Student: One methionine on this target, the kinesin light chain of Lygus hesperus, meets side chains from both the first and second helices of a 73-residue minibinder.

The target sequence is: MACAKEEMGEYIEMKTLLLESLAVHEQKFTAKHAKVGRVLLQLTRAHGYCNEPEAQLRTAERALGIIQGHCGPTHLQTTNAMMAVADAYGANRDVHRQLQLAQHVMERL

The starting binder is: SRILKIRLFTRLLIILARILKEIKKDGKNFKKIAPKLARMVEKLEKKLRKNGFPTKKALKIAKKYFKKAKKKR

Structure prediction before any mutation:
């Protein structure tokens, strides 16, 4: 029995549940609600575990836009979202944008 | 909170170490980017110490990866 197969199935199930949660949150709240931003950060991690780097980047960027809109550019929650975007750039092998964003975050902390 | 800041600084060190690994594969970007990475690691080490306690693991990783890139004099 391969643990990697079982773990991948768990990550796919987690992703599916997070997509359902996102749809519910978007229906009950606005698409730009802070809770939607938090679900998107969780979904970003799920995409990373599922080796879906392009979807990982899209969801991370959307989450950052929402969280930054609520908290402003210097809030620690915004910084955490920027870290998720930096991870997504790395997953897409975009070293330049990853470095640029990491430097930006460092100067803000 | 201080704990959240320490987590973010530690995560930044990990990101910088991964960038270093990636540019070592490329070679072309290594000379260009490595000095900037070394300066960023130095700043992060200072910020970690200023905020209390760097994690031993993150600090060891940073020192290991950037020990050779440090210039003195």
């Amino acid at each position: 029995m391969a643990c990697a197969k079982e773990e991948m199935g768990e990550y796919i199930e987690m992703k599916t549940l997070l997509l359902e949660s996102l749809a519910v949150h978007e229906q009950k709240f606005t698409a730009k609600h802070a809770k939607v931003g938090r679900v998107l950060l969780q979904l970003t991690r799920a995409h990373g575990y599922c080796n879906e780097p392009e979807a990982q980047l899209r969801t991370a960027e959307r989450a950052l836009g929402i969280i930054q809109g609520h908290c402003g550019p210097t809030h620690l929650q915004t910084t955490n979202a920027m870290m998720a975007v930096a991870d997504a750039y790395g997953a897409n092998r975009d070293v330049h944008r990853q470095l640029q964003l990491a430097q930006h975050v460092m100067e803000r902390l | 909170s201080r704990i959240l800041k320490i987590r973010l600084f530690t995560r930044l060190l990990i990101i910088l170490a991964r960038i270093l690994k990636e540019i070592k594969k490329d070679g072309k970007n290594f000379k260009k980017i490595a000095p900037k990475l070394a300066r960023m690691v130095e700043k992060l080490e200072k910020k970690l110490r200023k905020n209390g306690f760097p994690t031993k693991k993150a600090l060891k990783i940073a020192k290991k990866y950037f020990k050779k890139a440090k210039k003195k004099r």

What surrounds that methionine?

Tutor: Target Met106 lies on a helical, largely nonpolar surface with Met83, Leu99, Ala102 and Val105. All structures and binding changes here are computed predictions, not laboratory measurements. Mutated residues always belong to the binder, and the partners they touch to the target.

Student: The first candidate has alanine in place of Lys5, phenylalanine in place of Leu12 and valine in place of Ile19, all in the first helix. How does it fare?

Tutor: Lys5 rests on target Leu76, Leu12 sits among Met83, Ala102, Val105 and Met106, and Ile19 meets Gln98 and Leu99. The result is a large predicted loss, with no reliable placement of the binder. Phenylalanine may crowd leucine's niche, but the mutations cannot be judged separately.

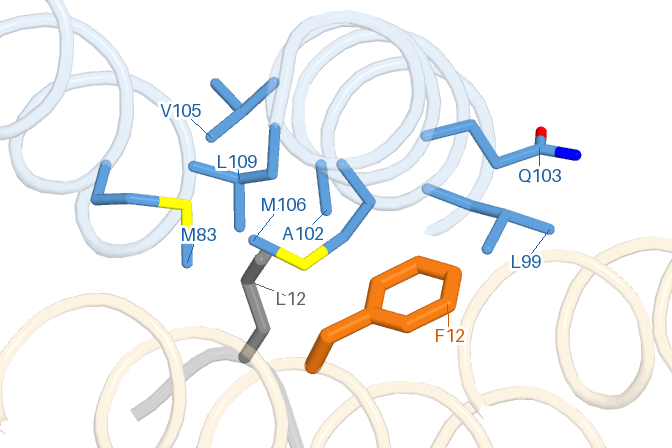
Phenylalanine in place of Leu12 near target Met83, Ala102 and Met106, with the old side chain gray, the new one orange and target residues blue. Here and below, any dashes link polar atoms that lie close in one sampled model; some don't hold up in repeat predictions, and the text doesn't count them.

Student: What about glutamine in place of Lys43, in the second helix?

Tutor: Lys43 lies against target Met106. The swap is computed to be neutral, so the starting design remains the current lead. Glutamine keeps the contact, which apparently needs no charge.

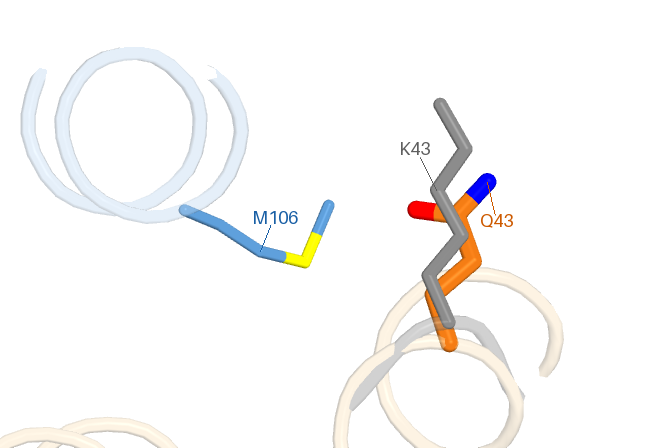
Glutamine in place of Lys43, beside target Met106.

Student: And serine in place of Lys36, leucine in place of Met40 and lysine in place of Arg49, along that helix?

Tutor: Lys36 hydrogen-bonds to target Gln103, Met40 covers Leu99, Gln103 and Met106, and Arg49 has no regular partner. The set is expected to hurt. Serine loses the hydrogen bond and leucine loses Leu99, either of which could matter.

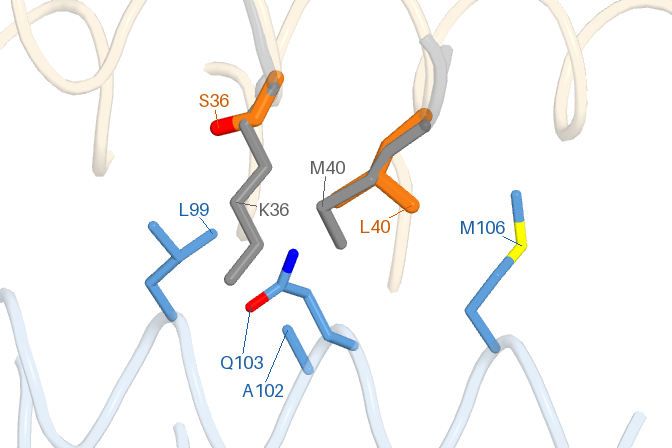
Leucine in place of Met40 and serine in place of Lys36, near target Leu99, Gln103 and Met106.

Student: What does alanine in place of Ile15 do?

Tutor: Ile15, in the first helix, presses against target Met83 and Gln98. This is a predicted gain and becomes the current lead. Alanine only grazes those residues, but binder Leu4 now reaches Asn80, Leu8 reaches Met83 and Lys36 reaches Leu99. Removing bulk probably lets the helices settle closer.

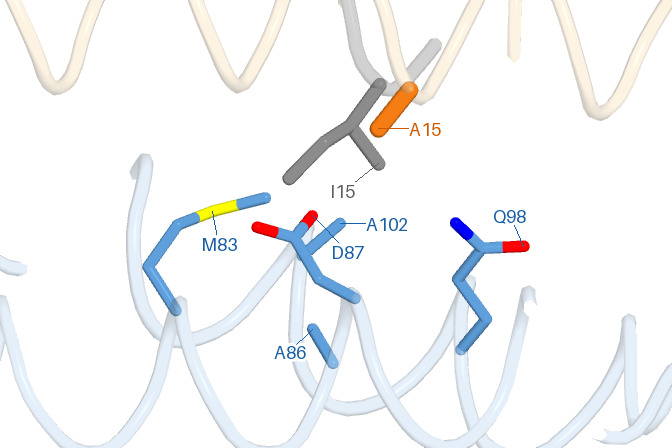
Alanine in place of Ile15, near target Met83 and Gln98.

Student: With Ala15 present, how is glutamine in place of Lys43?

Tutor: Lys43 still leans on target Met106. The candidate is level by the score and is not kept. Glutamine makes the same contact.

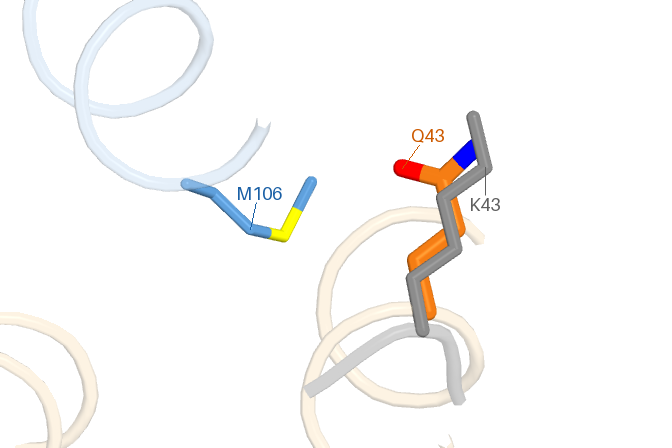
Glutamine in place of Lys43, next to target Met106.

Student: Next comes aspartate in place of Ser1, phenylalanine in place of Leu12 and glycine in place of Ile19.

Tutor: Ser1, at the chain's tip, brushes target Leu76, Leu12 fills its niche by Met83 and Met106, and Ile19 meets Val95, Gln98 and Leu99. These mutations are computed to be strongly unfavorable, leaving no trustworthy bound arrangement. Phenylalanine is again a suspect, though glycine also removes packing and tends to weaken helices.

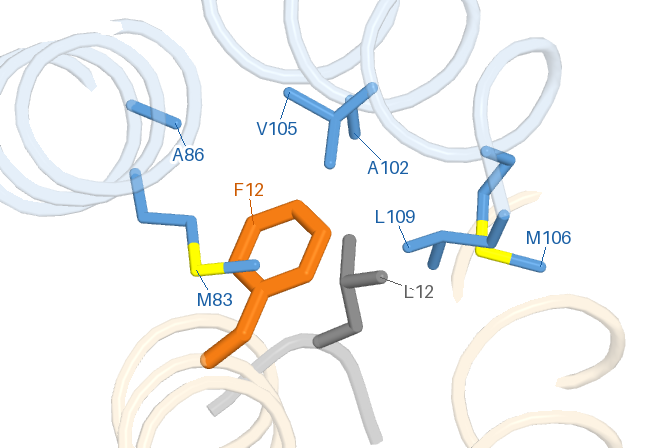
Phenylalanine in place of Leu12, among target Met83, Ala102, Val105 and Met106.

Student: How about asparagine in place of Ser1, arginine in place of Leu8 and tyrosine in place of Leu44?

Tutor: Ser1 skims target Leu76, Leu8 in the first helix contacts Asn80, Met83 and Leu109, and Leu44 in the second touches Met106. The candidate is far inferior by the score, and its position is uncertain. Burying arginine's charge could be costly, as could tyrosine's bulk.

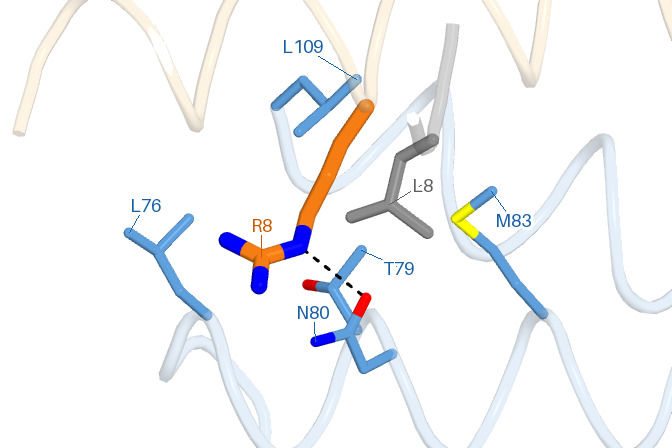
Arginine in place of Leu8, near target Asn80, Met83 and Leu109.

Student: And serine in place of Leu8, serine in place of Ile19 and methionine in place of Lys47?

Tutor: Leu8 and Ile19 cover the patches around target Met83 and Leu99. Lys47, in the second helix, lies along Met106 and Leu109 and hydrogen-bonds to the latter's backbone. The predicted loss is large, with no dependable complex to inspect. Small polar serines plausibly cover nonpolar surface poorly, and methionine's side chain cannot donate that bond.

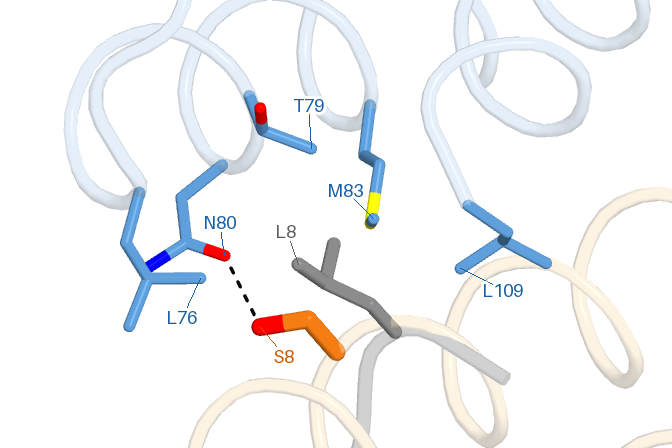
Serine in place of Leu8, near target Asn80, Met83 and Leu109.

Student: What follows from isoleucine in place of Phe9, isoleucine in place of Leu37 and tryptophan in place of Leu44?

Tutor: Phe9, in the first helix, rests on target Leu109, while in the second Leu37 grazes Leu99 and Leu44 meets Met106. This is expected to hurt badly. Ile9 hardly reaches Leu109, and although Trp44 keeps Met106, binder Lys36 loses Leu99 and Gln103, and Lys43 loses Met106. The large ring may displace the second helix.

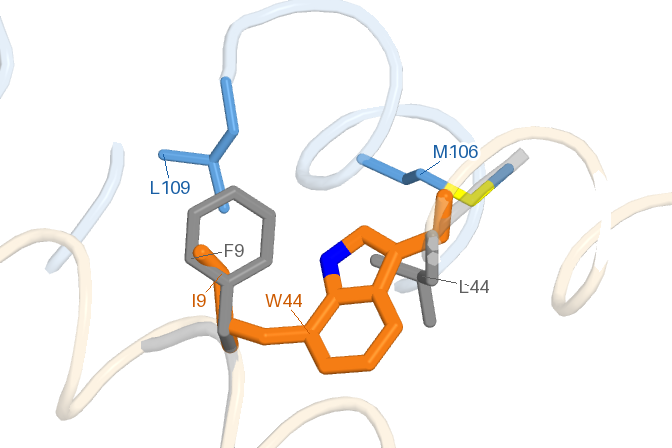
Tryptophan in place of Leu44 and isoleucine in place of Phe9, by target Met106 and Leu109.

Student: What about threonine in place of Leu44, alone?

Tutor: Leu44's partner is target Met106. The prediction is essentially unchanged, and the current lead stays. Threonine makes only glancing contact, while binder Leu8 gains Leu76, Leu12 loses Val105 and Glu22 loses its salt bridge to Arg93. Close packing at position 44 seems dispensable.

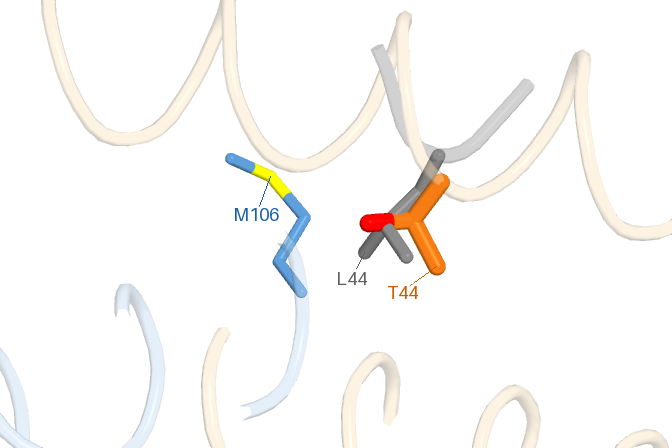
Threonine in place of Leu44, beside target Met106.

Student: Next is histidine in place of Arg18, tyrosine in place of Ile33 and leucine in place of Met40.

Tutor: Arg18, in the first helix, has no lasting target contact. In the second, Ile33 brushes His96 and Leu99, and Met40 covers Leu99, Ala102, Gln103 and Met106. The candidate is superior by the score, so all three mutations join Ala15 in the current lead. His18 touches Gly90 and hydrogen-bonds to Gln98, while Tyr33 lies against Val95, His96 and Leu99 and hydrogen-bonds to His96. Leu40 gives up Ala102, and binder Glu22 loses its bridge to Arg93. The new rings plausibly extend the interface, though no mutation can take sole credit.

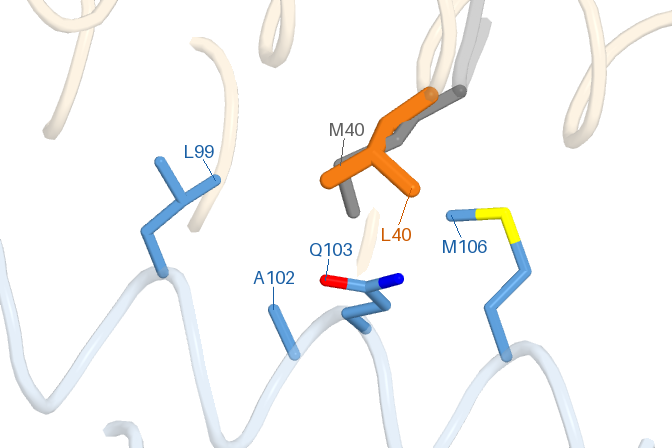
Leucine in place of Met40, near target Leu99, Ala102, Gln103 and Met106.

Student: What does arginine in place of Leu8 do by itself?

Tutor: Leu8 nestles among target Asn80, Met83 and Leu109. Replacing it brings a large predicted loss, and the binder cannot be placed with confidence. Here the mutation is isolated, and the likely cause is a long, charged side chain in mostly nonpolar surroundings.

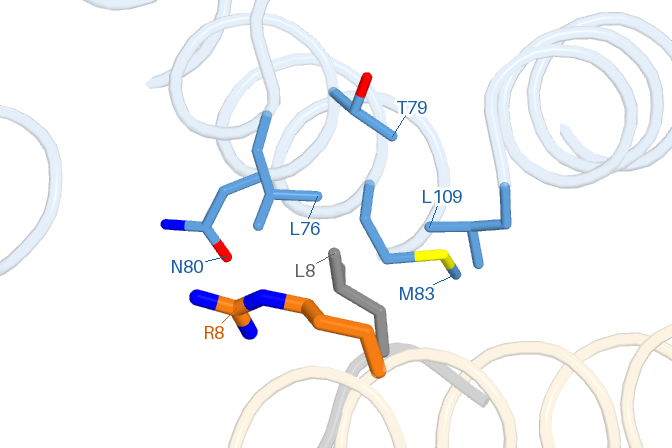
Arginine in place of Leu8, overlaid on the earlier design's pose near target Asn80, Met83 and Leu109.

Student: And glutamate in place of Arg7?

Tutor: Arg7, in the first helix, has no consistent partner. The change is computed to be neutral and is not carried forward. Glutamate forms a salt bridge with target Arg45, but such pairs often add little when water competes for them.

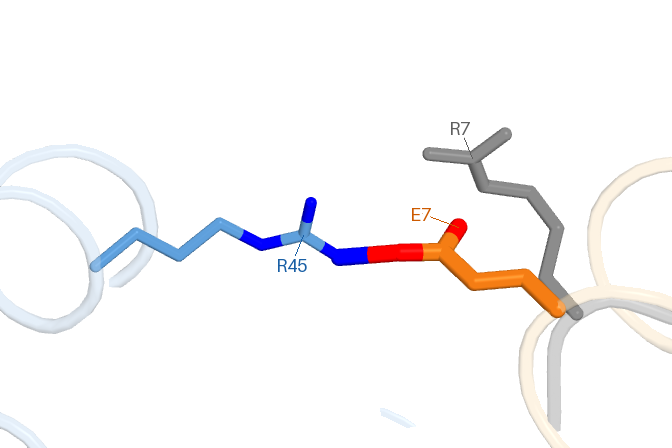
Glutamate in place of Arg7, beside target Arg45.

Student: How about arginine in place of Lys72?

Tutor: Lys72 sits in the binder's tail, off the interface. Neither gain nor loss is predicted, so lysine stays. Arginine finds no partner either.

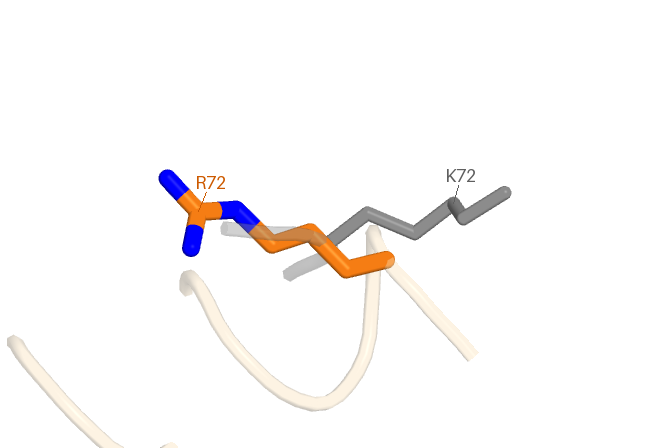
Arginine in place of Lys72, with no target residue near enough to draw.

Student: What about histidine in place of Phe9, alanine in place of Leu37 and alanine in place of Leu44?

Tutor: Phe9 contacts target Leu109, Leu37 skims Leu99 and Leu44 meets Met106. The set is computed to be highly unfavorable. His9 keeps Leu109 and the alanines graze their partners, but binder His18 loses its bond to Gln98, Leu40 leaves Leu99 and Lys47 stops packing against Leu109, despite new contacts elsewhere. Trimming both leucines may loosen the binder's own core.

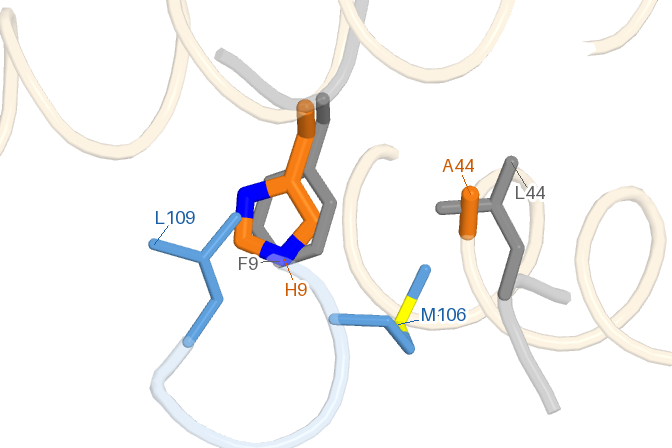
Histidine in place of Phe9 and alanine in place of Leu44, by target Met106 and Leu109.

Student: How does glutamine in place of Lys43 fare in the current lead?

Tutor: Lys43 again rests on target Met106. The candidate is about equal by the score and is set aside. Glutamine now scarcely reaches Met106, suggesting that this contact contributes little.

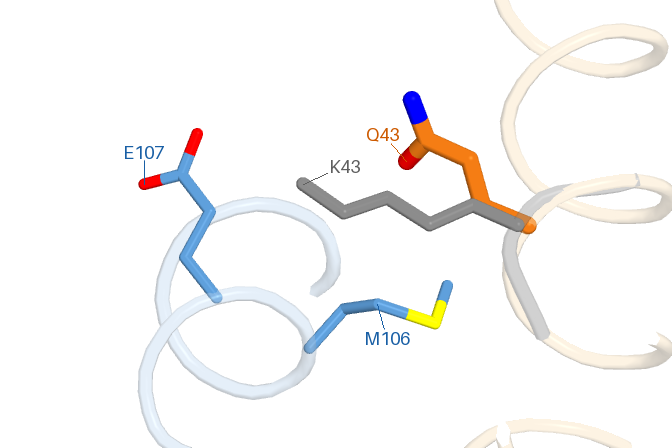
Glutamine in place of Lys43, near target Met106 and Glu107.

Student: And methionine in place of Phe9, threonine in place of Ile19 and serine in place of Leu40?

Tutor: Phe9 touches target Leu109, Ile19 meets Gln98 and Leu99, and Leu40 spans Leu99, Gln103 and Met106. This is expected to hurt. Met9 keeps Leu109, and Thr19 touches Val95 and hydrogen-bonds to Gln98, but Ser40 retains only Met106 and binder His18 loses its partners. Reduced cover over Leu99 may contribute.

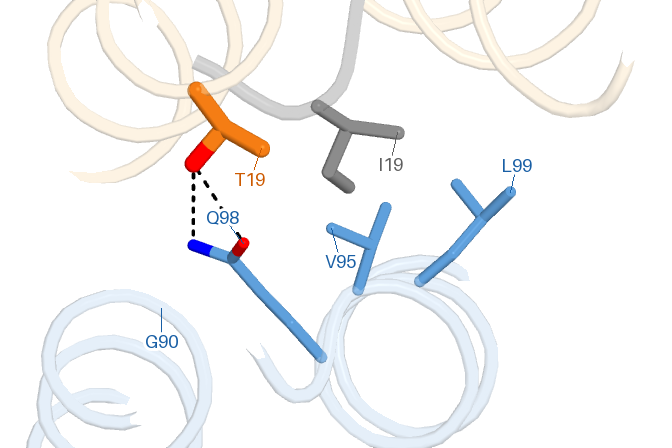
Threonine in place of Ile19, near target Val95, Gln98 and Leu99.

Student: What comes of alanine in place of Ile19, arginine in place of Glu22 and threonine in place of Lys36?

Tutor: Ile19 contacts target Gln98 and Leu99, Glu22 a turn along touches Val95, and Lys36 lies on Leu99 and bonds to Gln103. A large predicted loss follows. Arg22 hydrogen-bonds to the backbone of Gly90, but Ala19 only brushes Gln98, Thr36 lacks the Gln103 bond, and binder His18 loses Gly90 and Gln98. Arginine may displace that histidine while alanine leaves a gap.

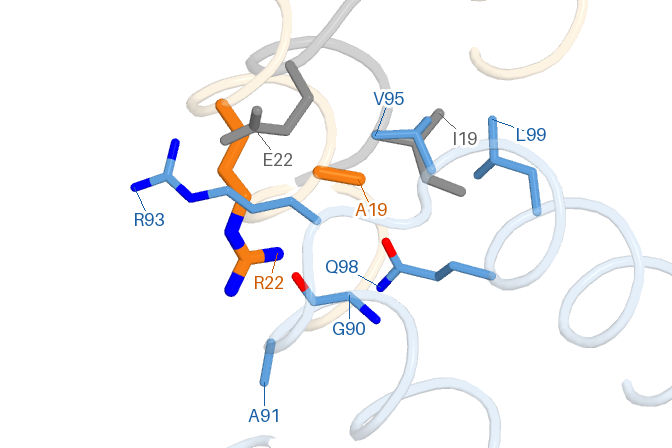
Arginine in place of Glu22 and alanine in place of Ile19, near target Gly90, Val95 and Gln98.

Student: What about asparagine in place of Leu4, leucine in place of Tyr33 and histidine in place of Leu40?

Tutor: Leu4, early in the first helix, meets target Leu76 and Asn80. Tyr33 covers Val95, His96 and Leu99, and Leu40 spans Leu99, Gln103 and Met106. The candidate is far inferior by the score, with no credible binding geometry. Polar replacements for the leucines and loss of tyrosine's hydrogen bond could each contribute.

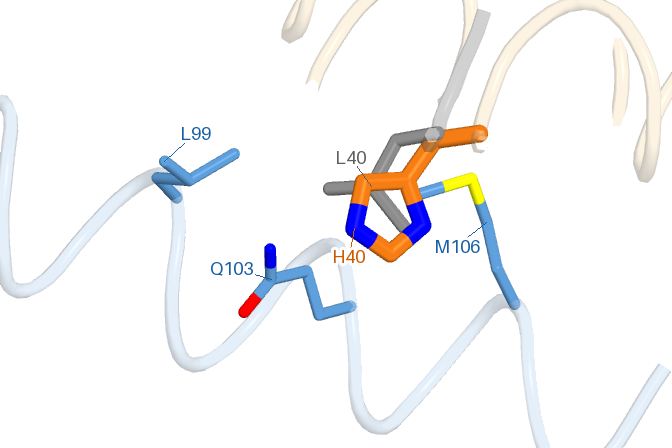
Histidine in place of Leu40, near target Leu99, Gln103 and Met106.

Student: Which design comes out best overall?

Tutor: The one carrying Ala15, His18, Tyr33 and Leu40, a predicted gain over the start with a confidently modelled interface.

Its sequence is: SRILKIRLFTRLLIALAHILKEIKKDGKNFKKYAPKLARLVEKLEKKLRKNGFPTKKALKIAKKYFKKAKKKR

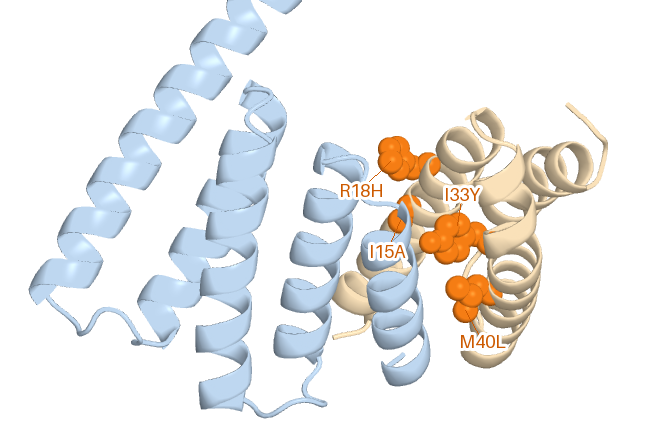
The final complex, with the target pale blue, the binder pale orange and side chains that differ from the start as orange spheres.

Student: So what does this target want from a binder?

Tutor: The predictions favor a nonpolar stripe of binder Leu8, Leu12, Ile19 and Leu40 over target Met83, Leu99, Met106 and Leu109, with small alanine at position 15. The evidence is most direct at positions 8 and 15, since the others change only in combinations. Around that stripe, they favor rings that both pack and hydrogen-bond, His18 with target Gln98 and Tyr33 with His96. The best design also keeps binder Arg11 paired with Asp87 and Lys36 with Gln103.

Binder position 43 tolerates glutamine and 44 tolerates threonine, while an extra salt bridge from position 7 brings no clear predicted benefit. The predictions argue against arginine at 8 and, less certainly, against bulky aromatics at 12 or 44 and small or polar side chains at 19 and 40.